# Fitting a helical minibinder to restriction endonuclease subunit S

This site poses the problem of covering a long strip of aromatic and aliphatic side chains while accommodating the charged residues along its edges. The target is restriction endonuclease subunit S from Gammaproteobacteria, possibly a single domain of it, and the binder is an 84-residue minibinder. All structures and binding effects here were computed, and none was measured.

Target sequence: MSCNWPTKTISKVANFENNKRVPLKSLDRAKRQGQYPYYGASGVVDHIDDYVFNGNYLLISEDGENLRTRNTPIAFQARGKFWVNNHAHILSEKEEGILDYLEYYFSILNIGAYITGAVQPKLNKANLDKIEIPIPPKEERLKLNGILNNLRDKALLNRATA

Starting binder: MSSSAEEQKLRREVEKKILLGLMRFRANIRKSKKKKKGKGSSASSEEEIIDRILSLAAKVEEYLDEGKYEEMNKVLQELRKLAQ

Co-folded model of the target and the binder:
Amino acid sequence: MSCNWPTKTISKVANFENNKRVPLKSLDRAKRQGQYPYYGASGVVDHIDDYVFNGNYLLISEDGENLRTRNTPIAFQARGKFWVNNHAHILSEKEEGILDYLEYYFSILNIGAYITGAVQPKLNKANLDKIEIPIPPKEERLKLNGILNNLRDKALLNRATA
Amino acid sequence: MSSSAEEQKLRREVEKKILLGLMRFRANIRKSKKKKKGKGSSASSEEEIIDRILSLAAKVEEYLDEGKYEEMNKVLQELRKLAQ
Repeated sequence: MSCNWPTKTISKVANFENNKRVPLKSLDRAKRQGQYPYYGASGVVDHIDDYVFNGNYLLISEDGENLRTRNTPIAFQARGKFWVNNHAHILSEKEEGILDYLEYYFSILNIGAYITGAVQPKLNKANLDKIEIPIPPKEERLKLNGILNNLRDKALLNRATA
Repeated sequence: MSSSAEEQKLRREVEKKILLGLMRFRANIRKSKKKKKGKGSSASSEEEIIDRILSLAAKVEEYLDEGKYEEMNKVLQELRKLAQ
């Protein structure tokens, strides 16, 4: 058991919060500029005067060319107060450390079999939740997260400094 | 500036190597258990090997932070061998 990472789907280890998303058209956003990030498929695309989410979440791209090109990460965390449109799946934690682990796992995961659409790639919720993911037990997961977080924190610090 | 971007790229490659090594090791264990339809003391040694891999991964991160790339690469090779 501890040496064999069971495979699970995302909904077994995290909560989909997709039904709470509130997309805003660019014209509506122009009237509501502010401090809070407004997330799209691949990151922050605007800042508005209000938020829908407050906490720690993992976003996963639902559509767009970045699903294939990986020019930016397709899985990334959003923390604090923010808004998100309907082009990113949004996950909250069920198991401790799962959002960090999923972020890292998706950085190496080949999702080609789960993407639909030739011109507009799409990774819908149903296909996303079919992916069988090896889930480390909590102790191993937190150790791995710690090591990888240290690698990422140095990279983020260097980017911010430059 | 390019050295900062190159360091970021290196850190992402190291991250991927650690993750892929762990995933490969877990996949190989699954295949072995499926073939043998068995258990045994290998479960205890598997846990020791996972702990070893994680210890080596932490060392890789440390050497990378110190700029000791030759030492880092040696540890990465050891990690790859253990993951097989």

In the starting model, the binder's first helix laid L19, L22 and M23 across a surface that included target W5, Y104, I108 and L144. Its second helix ran beside the target from E140 to K154. Each variant was made from the best design so far, the baseline, and compared with it.

## The helical face and its charged rim

With R11Y + E15Q, predicted affinity fell sharply. Binder R11 had hydrogen-bonded to the backbone of target L151, while E15 had rested against target Y104 and formed a salt bridge with R152. The tyrosine lay against target L151, K154 and A155, and the glutamine bonded to the L148 backbone. These contacts apparently could not replace the originals, though the blame cannot be divided between the mutations.

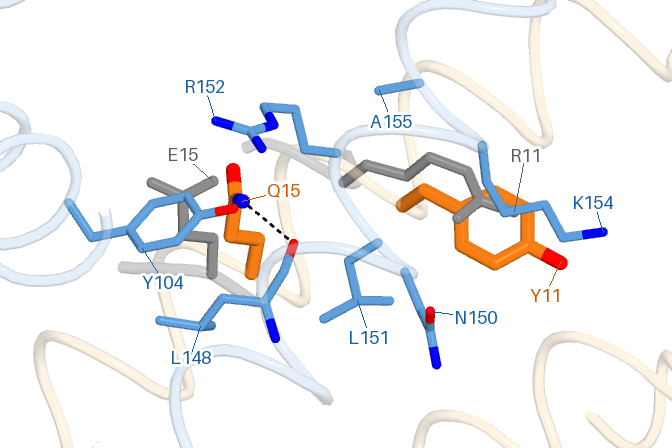
R11Y + E15Q near target Y104, L151, R152 and K154, with old side chains in gray, new ones in orange and target residues in blue. Only one of the repeated predictions is pictured each time, with dashes for its possible hydrogen bonds; the discussion ignores those that don't recur across predictions.

L54E came out far behind in the prediction. This second-helix leucine had sat against target K143 and L144, and the variant could not be placed reliably. Even with a lysine nearby, a carboxylate is probably a poor substitute for a side chain that covers hydrocarbon.

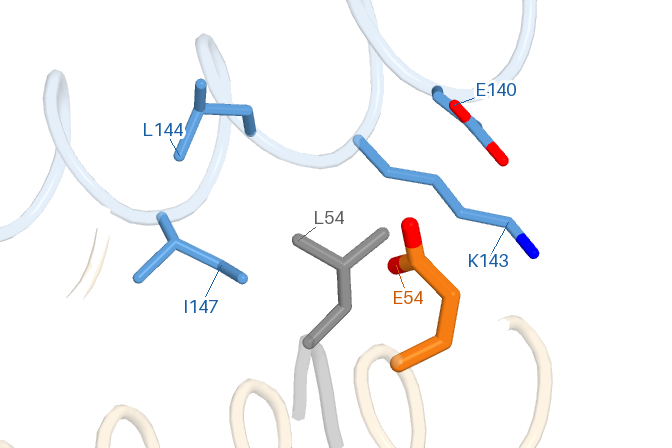
L54E, laid onto the earlier design's pose, beside target E140, K143, L144 and I147.

For Q8N + L19F, the predicted effect was strongly negative. Binder Q8 had only grazed target A155, whereas L19 had nestled among target Y104, I108 and L148. No dependable binding mode emerged. Crowding by the phenyl ring is the likelier explanation, but neither mutation was tested alone.

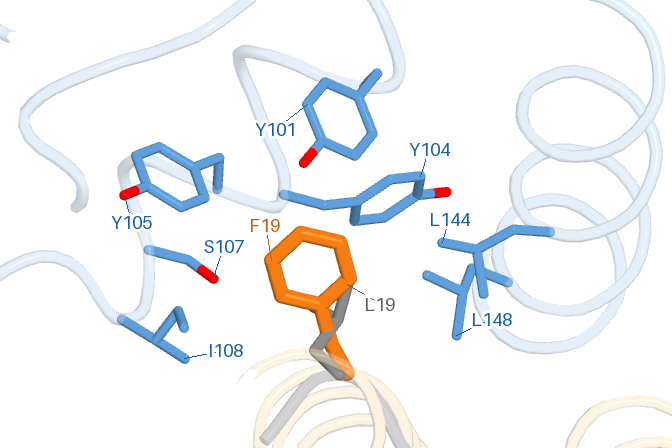
L19F among target Y104, I108, L148 and their neighbours.

E15A sent computed binding steeply down, leaving the arrangement of the complex uncertain. Alanine can neither pair with target R152 nor reach as far along Y104. As a single mutation, it points directly to the importance of this glutamate.

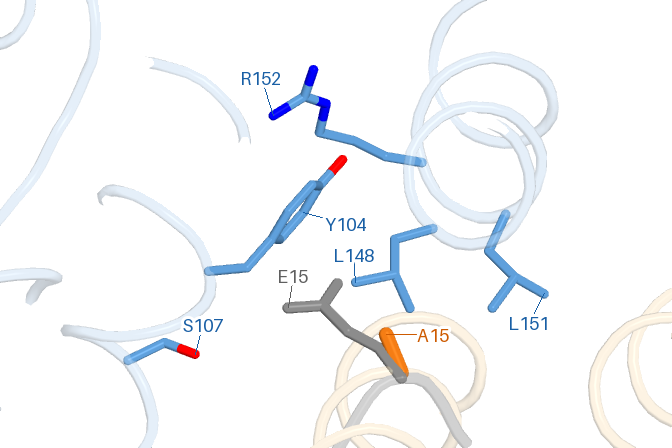
E15A near target Y104, L148 and R152.

E61F was expected to hurt badly. The second-helix glutamate had lain against target N150 and L151, and the variant found no convincing placement. A rigid ring may fit this partly polar edge less well than a flexible, water-compatible side chain.

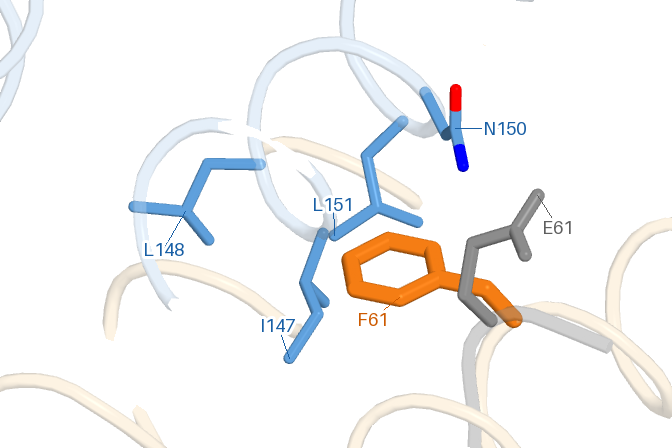
E61F, laid onto the earlier design's pose, near target I147, N150 and L151.

## The tryptophan patch and the periphery

Predicted affinity dropped a long way with E7T + L22Y. Binder E7 had just brushed target N158, and the threonine made no lasting contact. The tyrosine kept leucine's partners, target W5 and L144, and added a hydrogen bond to E140. However, the binder shifted: R26 gained a salt bridge to target E140, while L19 lost target L148 and M23 lost Y101. The larger ring may have traded core packing for polar contacts, although its effect was not isolated.

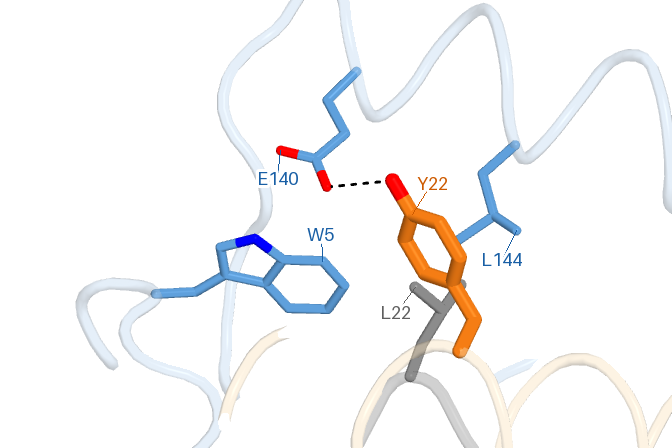
L22Y beside target W5, E140 and L144.

D65S came out ahead in the prediction and became the baseline. The second-helix aspartate had touched target K154 without forming a salt bridge, and the serine had no persistent partner. The contacts do not explain the gain, but the aspartate was evidently dispensable.

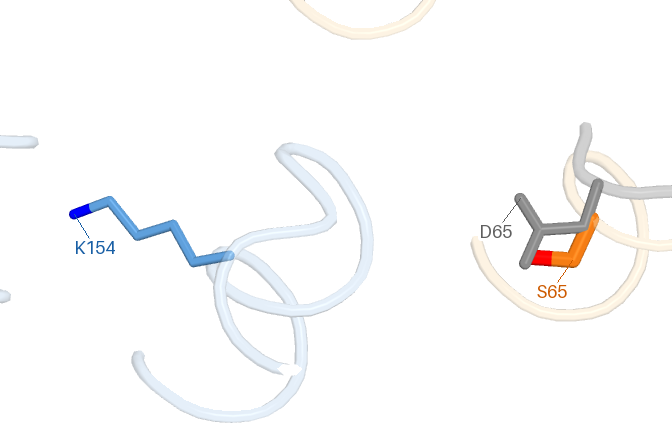
D65S near target K154.

F25H had a large negative predicted effect. Neither side chain at this first-helix position contacted the target consistently, so the interface offers no explanation. The phenylalanine may support the binder's own fold in a way that the more polar histidine cannot.

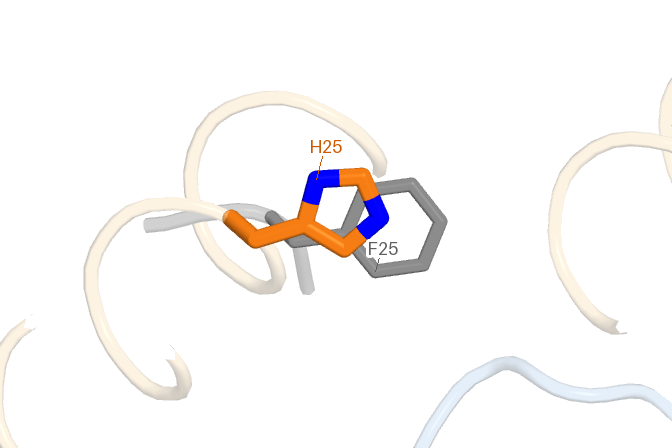
F25H, with no target residue close enough to be drawn.

## Around the first helix

Computed binding went down with R12E. Binder R12 had been close to the like charge of target R152, so a reversal might have looked attractive. Yet the glutamate found no stable partner, and binder R11 lost its packing against target L151, while E47 gained contact with target C3. Disturbance of the neighbouring arginine may have outweighed any electrostatic relief.

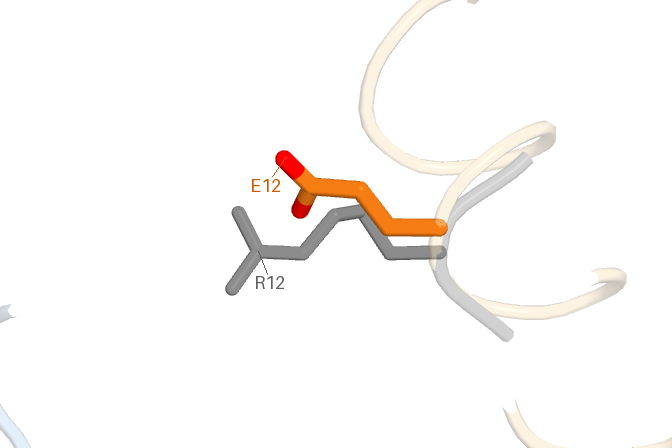
R12E, with no target residue near enough to show.

E15N + L54E finished far behind the baseline in the prediction, with no well-defined complex. Asparagine removed the charge that had paired with target R152, and glutamate replaced the leucine covering target E140, K143 and L144. L54E had already been damaging alone, so this says little about asparagine itself.

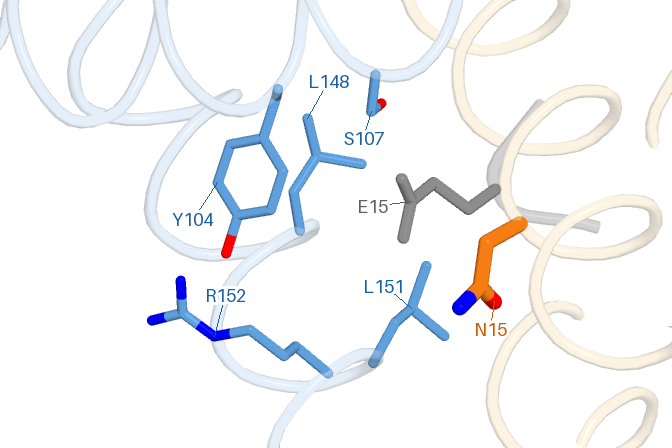
E15N near target Y104, L151 and R152.

The pair E15L + I50A was expected to hurt greatly, and its position on the target was unresolved. Leucine offered hydrocarbon for target Y104 but no charge for R152, while alanine shortened a second-helix side chain that had met target E140. Either could have contributed, though every variant lacking E15 had now fared poorly.

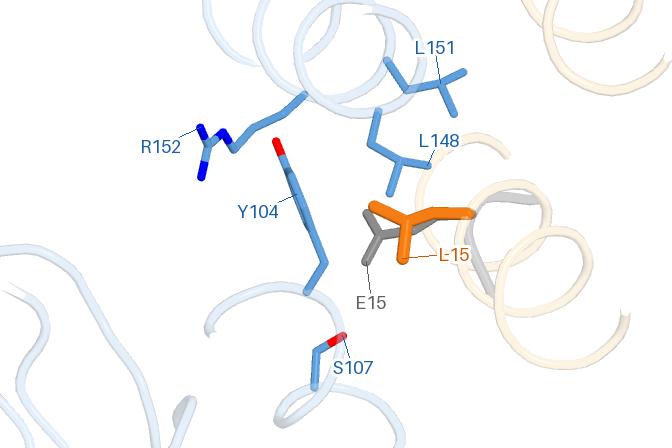
E15L beside target Y104, L148 and R152.

K16L made predicted affinity fall steeply. The lysine had leaned on target I108, seemingly a good partner for leucine, yet the variant yielded no trustworthy pose. The contacts leave this unexplained. Perhaps the position needs an unbranched chain that can touch the target while keeping its charged tip in water.

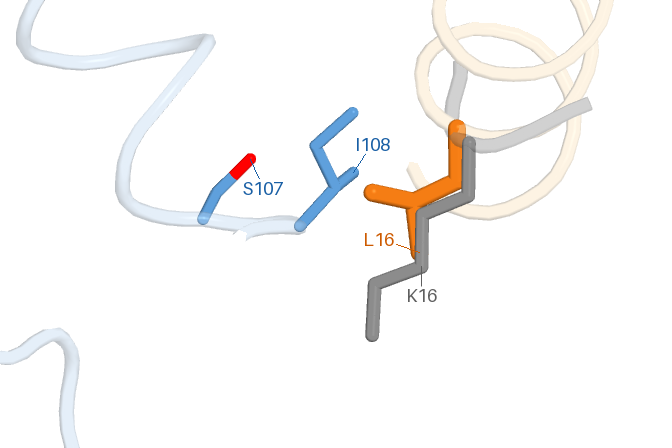
K16L next to target S107 and I108.

With R11E + I29M, computed binding went far down and the docking became uncertain. Binder R11 had packed against target L151 and hydrogen-bonded to its backbone, whereas I29 had no regular partner. Glutamate cannot donate a hydrogen bond to a backbone carbonyl, which makes R11E the more likely cause, though the methionine cannot be excluded.

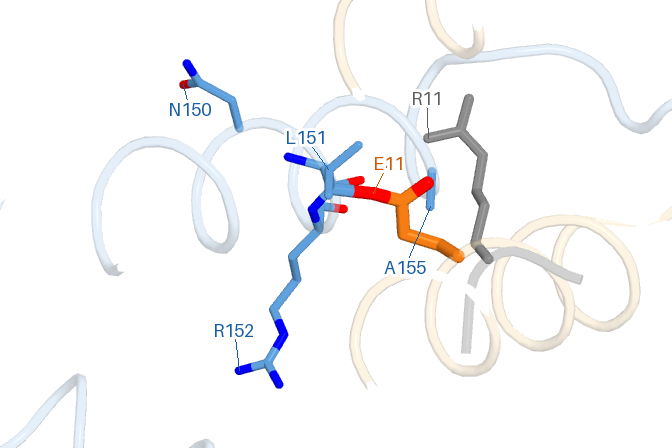
R11E near target N150, L151, R152 and A155.

## The target's N-terminal loop and the adjoining helix

The predicted effect of R26Q + E47R was positive, and both mutations joined D65S in the baseline. Binder R26 had contacted target C3 and P134 and hydrogen-bonded to the W5 backbone. Glutamine preserved that bond and settled against target N4 and W5. On the second helix, E47 had barely reached target N4, whereas arginine lay against C3. Binder I29 also picked up target N4. A closer fit around the loop may explain the gain, but neither mutation can be credited alone.

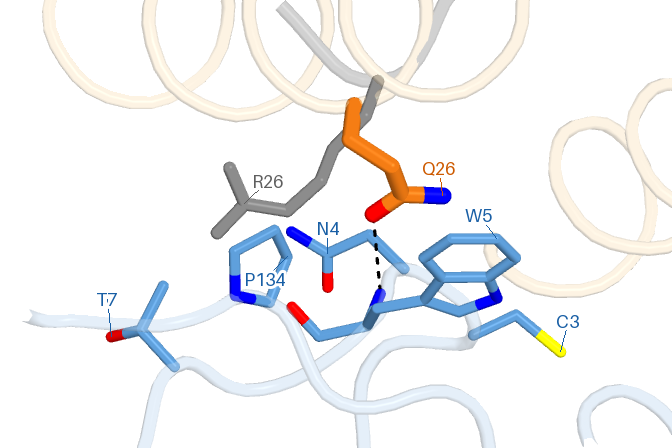
R26Q beside target C3, N4, W5 and P134.

L54F left predicted affinity essentially unchanged and was not kept. The ring retained leucine's contacts with target E140, K143 and L144. Changes elsewhere, including a salt bridge from binder R47 to target E140, brought no net benefit. Taken with L54E, this suggests that the position needs hydrophobic character but allows some variation in size.

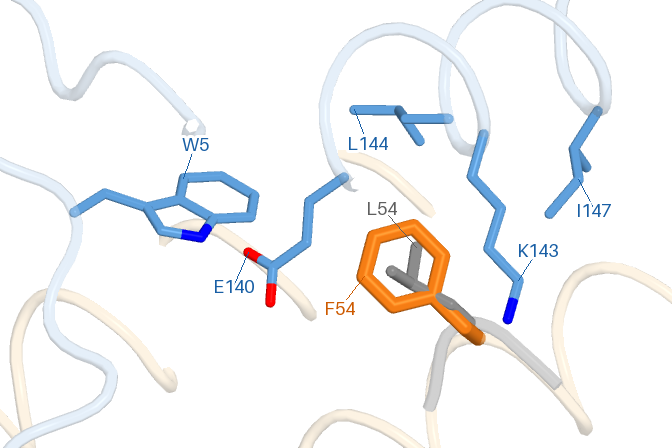
L54F against target E140, K143 and L144.

Q26I came out about level in the prediction, so glutamine stayed. Isoleucine still touched target W5 but gave up the backbone hydrogen bond and the N4 contact. Binder I50 gained target W5, while I18 lost target L148 and I29 lost N4. The hydrogen bond therefore seems dispensable, perhaps because packing on the tryptophan can compensate.

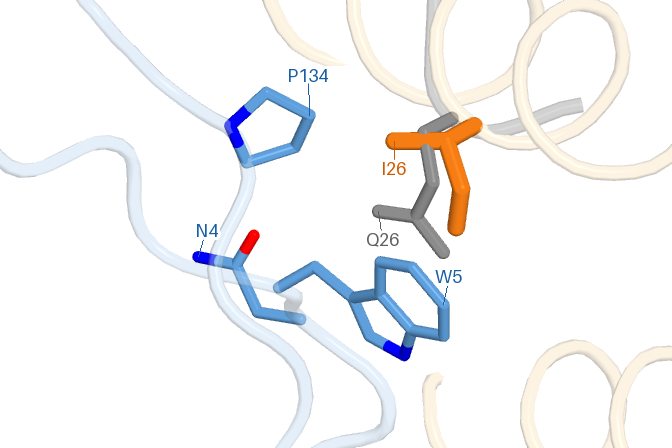
Q26I near target N4, W5 and P134.

## What the target asks of a binder

The best design carried D65S + R26Q + E47R. It came out far ahead of the start in the prediction, with a confidently modelled interface.

Its sequence: MSSSAEEQKLRREVEKKILLGLMRFQANIRKSKKKKKGKGSSASSEREIIDRILSLAAKVEEYLSEGKYEEMNKVLQELRKLAQ

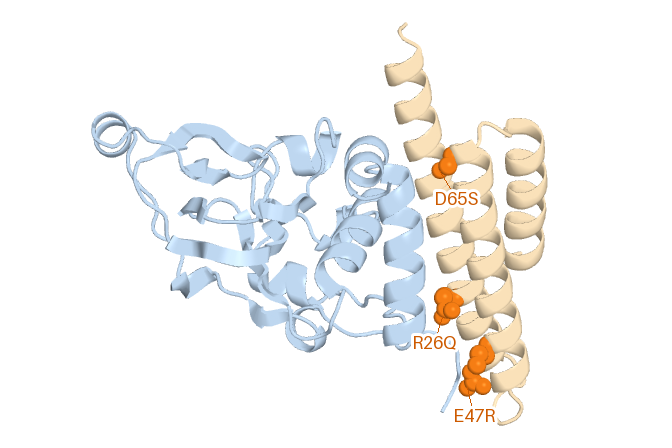
The whole final complex, with the target in pale blue, the binder in pale orange and side chains that differ from the start as orange spheres.

The predictions favor a hydrophobic core in which binder L19 meets target Y104, I108 and L148, L22 meets W5 and L144, and M23 meets W5, Y101, Y105 and P134. Variants with aromatic rings at binder positions 19 or 22 fared poorly, although each carried a second mutation. Position 54 accepted leucine or phenylalanine against target K143 and L144, but not glutamate.

At the rim, the predictions favor binder E15 paired with target R152 and, less conclusively, R11 bonded to the backbone near target L151. They also support keeping binder R12, K16, F25 and E61, and using serine at position 65. Beside the target's N-terminal loop, they favor glutamine or isoleucine at binder position 26 together with arginine at 47. They argue against making the rim more hydrophobic, or reversing a charge merely because a like charge lies nearby.